# Fitting a nanobody to an aromatic pocket with an acidic rim

How does a binder engage a surface that is both oily and charged? This site combines a pocket rich in tryptophan with acidic loops and an adjoining helix. Covering its nonpolar parts can be rewarding, but polar groups stripped of water need new partners.

The target is an Activator of Hsp90 ATPase homologue 1/2-like C-terminal domain-containing protein from Alphaproteobacteria, and the binder is a 126-residue nanobody. All complexes here are computed models, and all outcomes are predictions rather than measurements.

Target sequence: MTDAQAVESLSLELTRVFQATRENVFRAWVDKDELKHWWGPKGFNTEIDTFDATPGGAYRLCMRAPDDSEHWLHGEFKEISPHDFLSMTWIWEGGDMAGHEMLVSITFTAVGDATEIKLTHSNLPSEGAVTAHNEGWTSALECFQETITGSA

Starting nanobody: QVQLVESGGGSVQAGGSLRLSCAASGNTSKLVIVGWFRQAPGKEREGVAALILSSGSPYYADSVKGRFTVSLDNAKNTVYLQMNSLKPEDTALYYCAAKTYYLWGGTFLTFKYNYWGQGTQVTVSA

Predicted structure:
Amino acid sequence: MTDAQAVESLSLELTRVFQATRENVFRAWVDKDELKHWWGPKGFNTEIDTFDATPGGAYRLCMRAPDDSEHWLHGEFKEISPHDFLSMTWIWEGGDMAGHEMLVSITFTAVGDATEIKLTHSNLPSEGAVTAHNEGWTSALECFQETITGSA
Amino acid sequence: QVQLVESGGGSVQAGGSLRLSCAASGNTSKLVIVGWFRQAPGKEREGVAALILSSGSPYYADSVKGRFTVSLDNAKNTVYLQMNSLKPEDTALYYCAAKTYYLWGGTFLTFKYNYWGQGTQVTVSA
């Protein structure tokens, strides 16, 4: 029996509204100079190795934890519909999920002068992974909120 | 520095209950997750339960789900593990552990924790 047959395919979904235009919210996800300022849970610092935000383009970045441990992430952008939609594969390089490919998709919808995002993180291998990524995304989106409210 | 002190271990017959306590002291404001682990003689240490301190969200190993409950008393900086319907296979040294950041890319039961207690013995007789 292979380990692939034991892996459950799970997903999470988060919805948040930000007081910024779709264009500004979207740019923060595809422009590496903006993304590095908010990416990751509170207390992390992100260093970008590769970031080619075009369909089929690769990305690789390091999320440095408060204890200085390095958490490398890479993937490939799949679909990019400017201001509307973004999807990318998501592969941790270390830990017990190393090499396990997931998919992250974000929909950006205008709500008046604000933007609603709907984020889906799919192909998670366990309930523990769902909970951990949900908490990680919640913290990261709080960092994003702080960054986007500082935009003029 | 954070210190973790477990208490509440002991001997009980199968079907009984115990409540373990993990009292945290020191610079506890930076703690974000508390986990419970156990190690039986001759076995590897395994994760049992975890609690996300900010949300109160718990996580359990399949082997204890429905029997164990983790909770927080903020006023006492203490996390509890209520263990009900205990079985002989629950016999182990139980450890409290605490973590100072959220970690993407892992699970609460396999995280590398920053601080560890000394452990408290739980013995369940048939």

Numbering is sequential along each chain and follows no antibody scheme. Each variant mutates the best nanobody so far, called the incumbent, and is compared with it.

## 1. Tyr101→Asn

In the binder's CDR3 loop, Tyr101 lies against target Phe44, Ala65, Pro66 and Asp67, and hydrogen-bonds to that aspartate. Asparagine here is expected to reduce affinity. The variant cannot be placed reliably on the target, but a short amide probably covers too little of this patch.

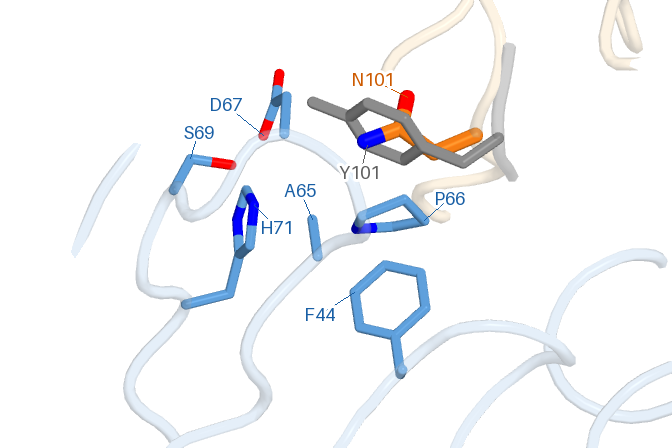
Tyr101→Asn laid onto the earlier design's pose, with the old side chain gray, the new one orange, and target residues including Phe44, Pro66 and Asp67 blue. The close-ups each come from a single predicted structure, whose polar contacts are dashed; some don't hold up in repeat predictions, and the text doesn't count them.

## 2. Tyr101→Val

Valine offers a small nonpolar group where tyrosine meets target Phe44 and Pro66. It underperforms in silico, with no dependable binding geometry. Hydrophobic character without tyrosine's reach seems insufficient.

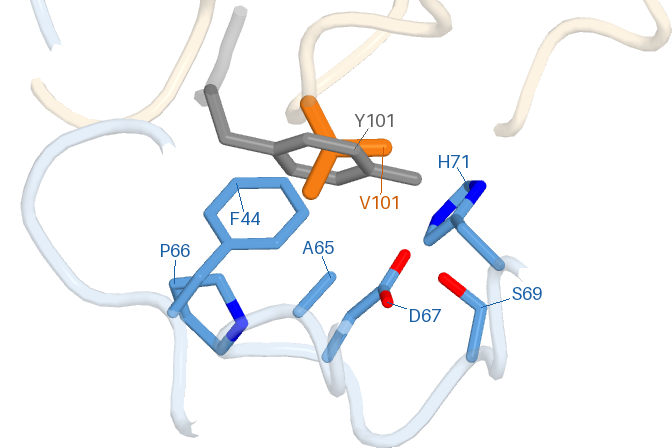
Tyr101→Val beside target Phe44, Ala65, Pro66 and Asp67.

## 3. Tyr101→Leu

Leucine brings a longer aliphatic chain to the same target patch. This mutation is computed to be unfavorable, and its contacts are uncertain. Asparagine, valine and leucine all lack both the ring and the hydroxyl, so either feature could matter. Tyr101 stays.

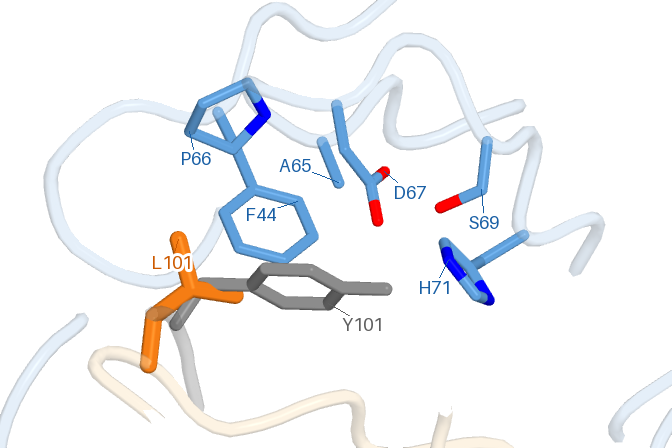
Tyr101→Leu beside target Phe44, Ala65, Pro66 and Asp67.

## 4. Thr107→Ile

Thr107 in CDR3 touches target Gly128, near the start of the helix. With isoleucine, the modelled interface deteriorates and no trustworthy arrangement emerges. Exchanging a hydroxyl for hydrocarbon may suit this polar corner poorly.

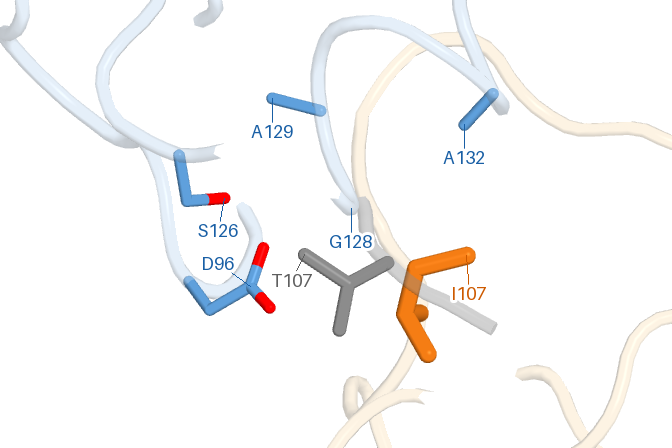
Thr107→Ile near target Asp96, Ser126 and Gly128.

## 5. Trp104→Tyr

Trp104 in CDR3 occupies the pocket, whose lining includes target Trp39, Pro41, Met63, Trp90, Trp92, His133 and Trp137. It also hydrogen-bonds to the backbone of target Gly136. Tyrosine is expected to reduce affinity, and leaves the binding mode unresolved. Its smaller ring probably cannot reproduce the indole's fit and hydrogen-bond geometry.

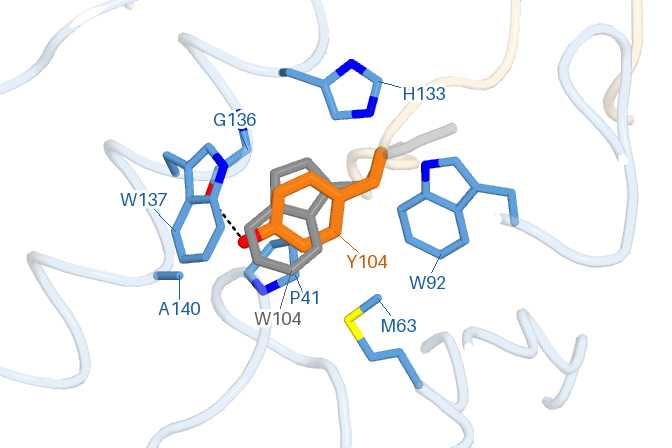
Trp104→Tyr among target Met63, Trp92, Gly136 and Trp137.

## 6. Trp104→Leu

Leucine replaces the same pocket-filling indole with branched hydrocarbon. The variant underperforms in silico and has no reliable placement. As with tyrosine, the likely problem is an underfilled pocket, and leucine's side chain cannot donate a hydrogen bond.

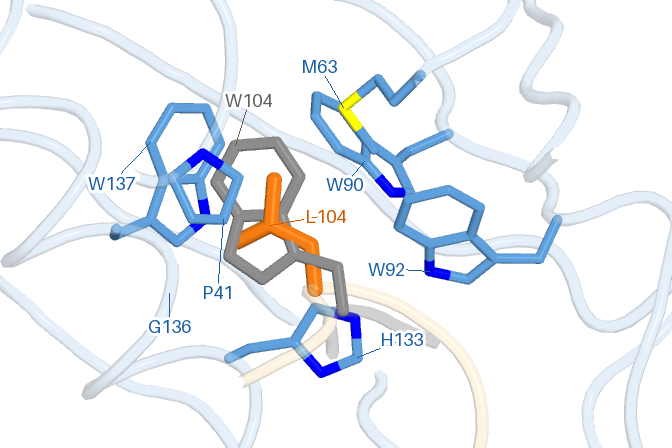
Trp104→Leu among target Trp90, Trp92, His133 and Trp137.

## 7. Leu103→Thr

The neighboring binder residue, Leu103, rests against target His71. Threonine is computed to be unfavorable, so the starting design remains the incumbent. New contacts cannot be assigned with confidence, though a shorter, more polar side chain may cover the histidine less well.

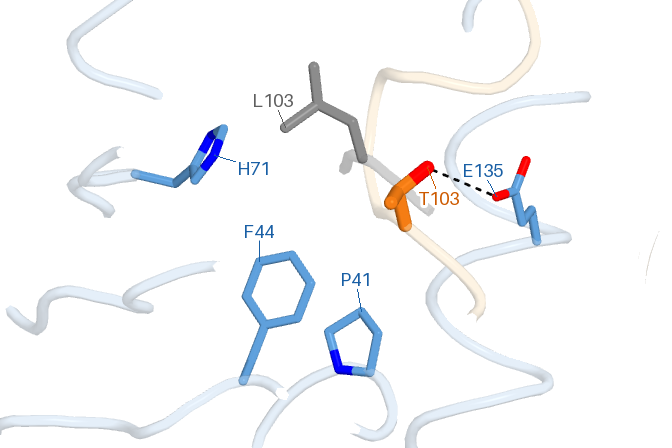
Leu103→Thr near target Pro41, Phe44 and His71.

## 8. Tyr102→Ile

Tyr102 in CDR3 contacts target Pro41 and Glu135. Isoleucine outperforms it in silico, and this variant becomes the incumbent. Ile102 keeps the Glu135 contact but loses Pro41, so the contacts alone do not explain the gain.

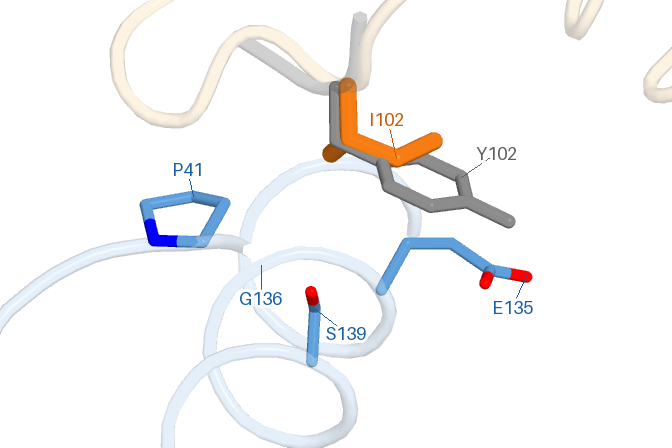
Tyr102→Ile beside target Pro41 and Glu135.

## 9. Thr107→Asp

Aspartate puts a negative charge where the binder's threonine meets target Gly128. The mutation is expected to enhance affinity and is carried forward.

Asp107 retains that contact and adds a hydrogen bond to target Ser126. Hydrogen bonds also appear between binder Tyr101 and target Ser69, and between the binder's Trp104 backbone and target His133. The amino end of a helix carries partial positive charge, which may explain why a carboxylate fits here despite the acidic surroundings.

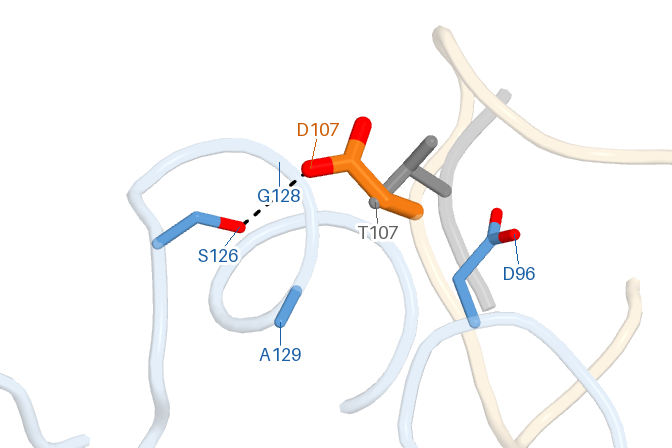
Thr107→Asp near target Ser126, Gly128 and Ala129.

## 10. Ile52→His + Gly105→Met

Ile52 in CDR2 touches target Glu135, while Gly105 in CDR3 only grazes target Trp92, Met97 and His133. Together the mutations are computed to be unfavorable.

His52 still meets Glu135, and Met105 reaches target His71, Trp92 and Gly94. Binder Tyr59 gains contact with target Thr131 but loses its hydrogen bond to target Gly128, and binder Tyr101 loses its bond to target Ser69. Added bulk may shift the nanobody, though neither mutation can be blamed individually.

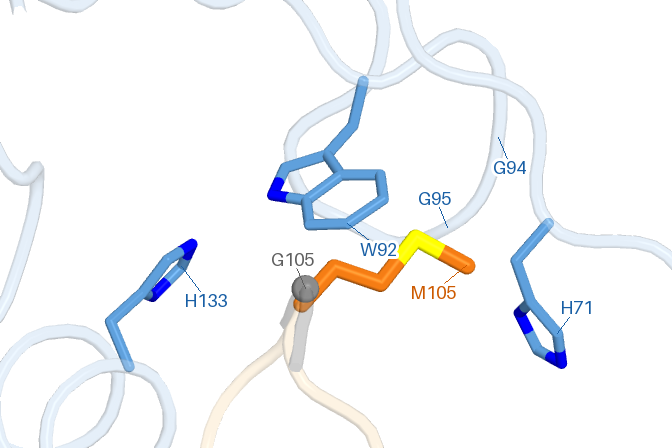
Gly105→Met near target His71, Trp92 and Gly94.

## 11. Ile52→Trp

Here the binder's Ile52, beside target Glu135, changes alone. The modelled interface deteriorates. Tryptophan spreads across target Thr131, Ala132 and Glu135, yet the bond from binder Tyr101 to target Ser69 disappears. A large ring may gain local contact at the expense of the overall fit.

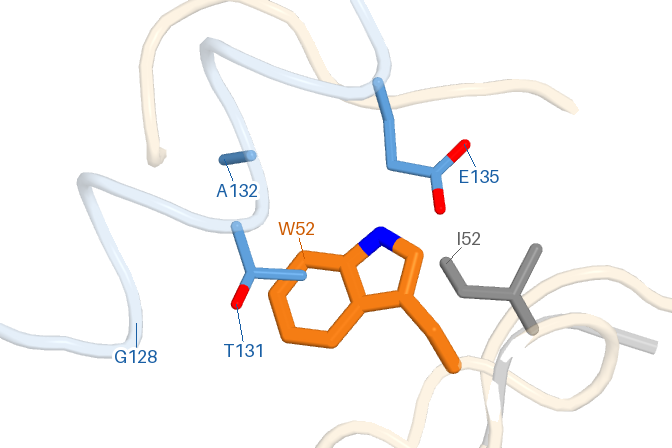
Ile52→Trp beside target Thr131, Ala132 and Glu135.

## 12. Asn114→Trp

Asn114, late in CDR3, has only marginal contact with target Asp67. Tryptophan is expected to reduce affinity. It lies against Asp67 and hydrogen-bonds to it, but binder Tyr59 and Tyr101 lose their respective bonds to target Gly128 and Ser69, and binder Asp107 loses contact with Gly128. These losses plausibly outweigh the new attachment.

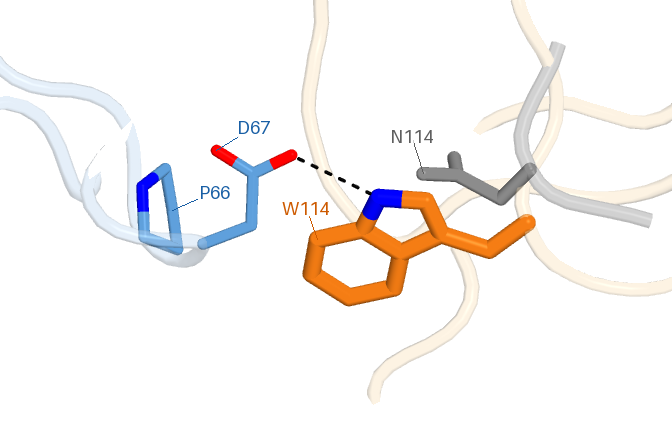
Asn114→Trp beside target Pro66 and Asp67.

## 13. Phe108→Ile

In the incumbent, Phe108 of CDR3 covers Thr131, Ala132 and Glu135 on the target helix. With isoleucine the modelled interface improves, giving a new incumbent. Ile108 contacts target Gly128 and Thr131, and its backbone hydrogen-bonds to that of Gly128. The smaller side chain probably lets the main chains approach each other.

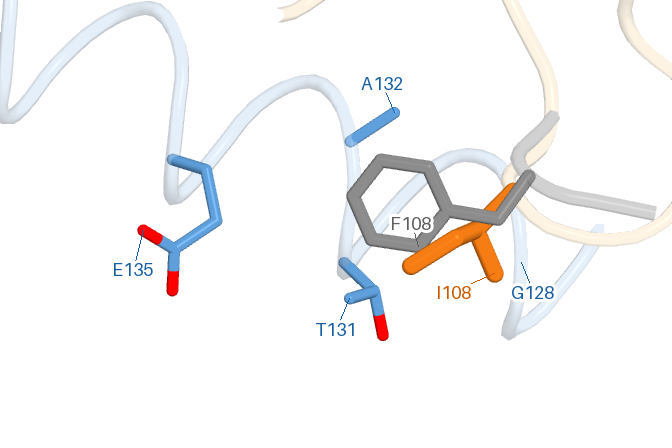
Phe108→Ile against target Gly128, Thr131, Ala132 and Glu135.

## 14. Asp107→Gly

Glycine removes the binder side chain that bonds to target Ser126 and touches Gly128. The result is computed to be strongly unfavorable. Gly107 merely brushes the target, and binder Ile108 loses contact with target Thr131, although binder Thr110 settles against target Asp96. Aspartate may both supply a hydrogen bond and steady a loop that glycine leaves too flexible.

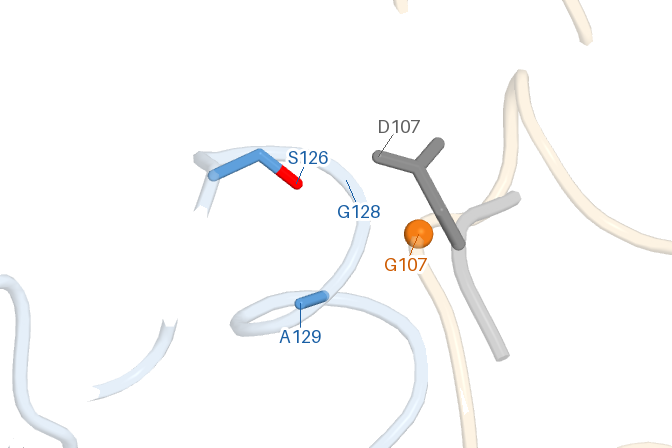
Asp107→Gly near target Ser126, Gly128 and Ala129.

## 15. Asp107→Ser

Serine offers a hydroxyl in place of the carboxylate bonded to target Ser126. This variant underperforms in silico, so Asp107 stays. Ser107 makes only glancing contacts, without that bond, and binder Ile108 again loses target Thr131. Polarity alone appears insufficient without aspartate's reach or charge.

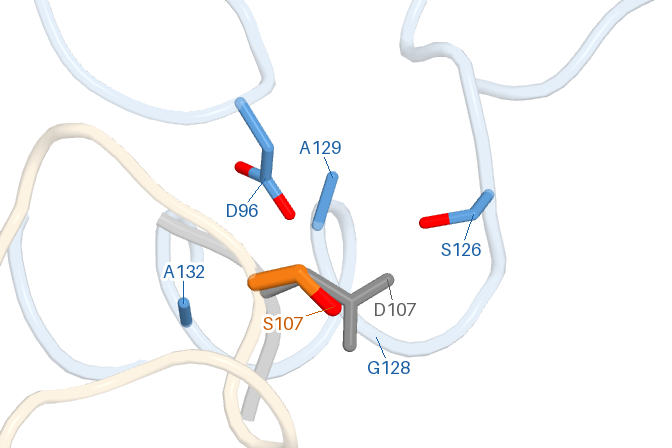
Asp107→Ser near target Asp96, Ser126 and Gly128.

## 16. Tyr59→Ala + Lys112→Pro

Tyr59 in CDR2 lies against target Glu127 and Gly128 and hydrogen-bonds to the latter's backbone. Lys112 in CDR3 has no persistent target contact. The pair is expected to enhance affinity, and both mutations enter the incumbent.

Ala59 only skims the helix, and Pro112 makes no lasting contact. Elsewhere, binder Ile52 gains contact with target Thr131, the backbone of binder Pro58 hydrogen-bonds to that threonine, and binder Ile102 reaches target Pro41. Alanine may let CDR2 settle closer, and proline may stiffen CDR3, but their contributions cannot be separated.

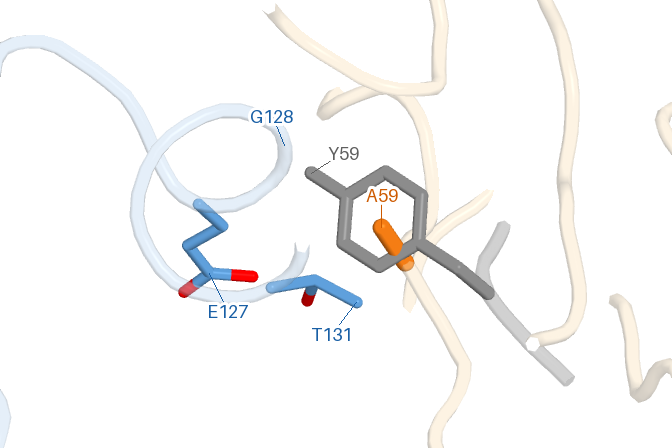
Tyr59→Ala beside target Glu127, Gly128 and Thr131.

## 17. Ile52→Trp

This mutation recurs in a background where binder Ile52 touches both Thr131 and Glu135 of the target. It is computed to be unfavorable. Trp52 adds a hydrogen bond to Thr131 and contact with target Ala132. However, binder Pro58 and Ile108 lose their interactions with Thr131, and binder Ile102 loses Ala132. The ring seems to compete with its neighbors for the same stretch of helix.

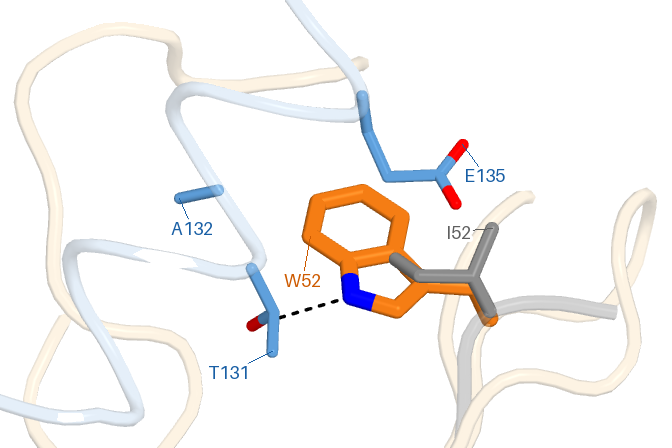
Ile52→Trp against target Thr131, Ala132 and Glu135.

## 18. Ile108→Phe

Binder Ile108 now touches target Thr131 and Ala132 and keeps its backbone bond to Gly128. When phenylalanine is restored, the modelled interface deteriorates sharply. The ring reaches target Glu135, but the Gly128 bond is lost, as are the bond from binder Pro58 to Thr131 and the contact of binder Ile102 with Ala132. This supports the inference that bulk here holds the nanobody's backbone away from the helix.

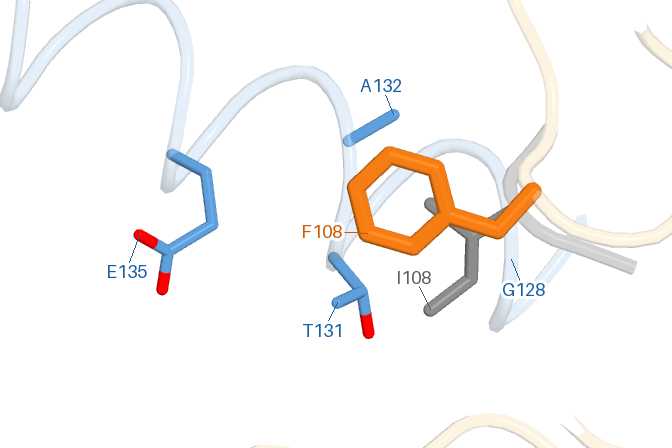
Ile108→Phe against target Gly128, Thr131, Ala132 and Glu135.

## What the predictions favor

The best design overall is variant 16, which carries Tyr59→Ala + Tyr102→Ile + Thr107→Asp + Phe108→Ile + Lys112→Pro. It far outperforms the starting nanobody in silico, and its interface is predicted with confidence.

Final nanobody: QVQLVESGGGSVQAGGSLRLSCAASGNTSKLVIVGWFRQAPGKEREGVAALILSSGSPAYADSVKGRFTVSLDNAKNTVYLQMNSLKPEDTALYYCAAKTYILWGGDILTFPYNYWGQGTQVTVSA

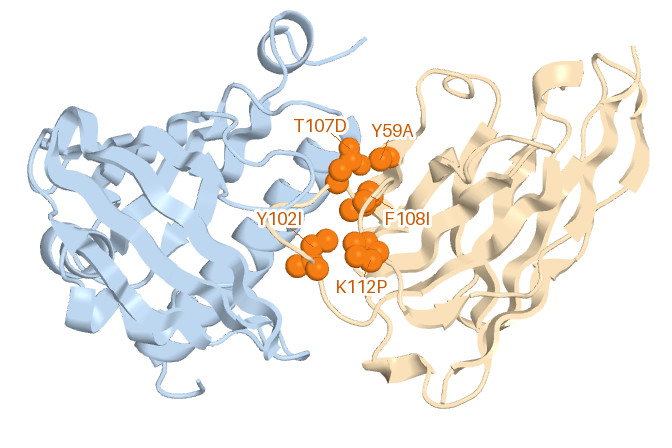
The whole final complex, with the target pale blue, the binder pale orange and the side chains that differ from the start shown as orange spheres.

The predictions favor an interface carried mainly by CDR3. Binder position 104 calls for tryptophan in the aromatic pocket, 101 for tyrosine against target Phe44, Pro66 and Asp67, and 103 for leucine rather than threonine beside target His71. At binder position 107, aspartate is preferred for the start of the helix, where it bonds to target Ser126. The salt bridge from binder Lys65 to target Glu127 and the hydrogen bond from binder Thr110 to target Asp96 persist, though neither position is tested by mutation.

Along the target helix, the models favor compact nonpolar side chains, with isoleucine at binder positions 52, 102 and 108, and room for backbone hydrogen bonds. The binder's Ala59 and Pro112 are supported only as a pair. The predictions argue against shrinking the aromatic anchors at 101 and 104, removing the carboxylate at 107, or placing large rings at 52, 108 or 114, where added local contact comes with losses elsewhere.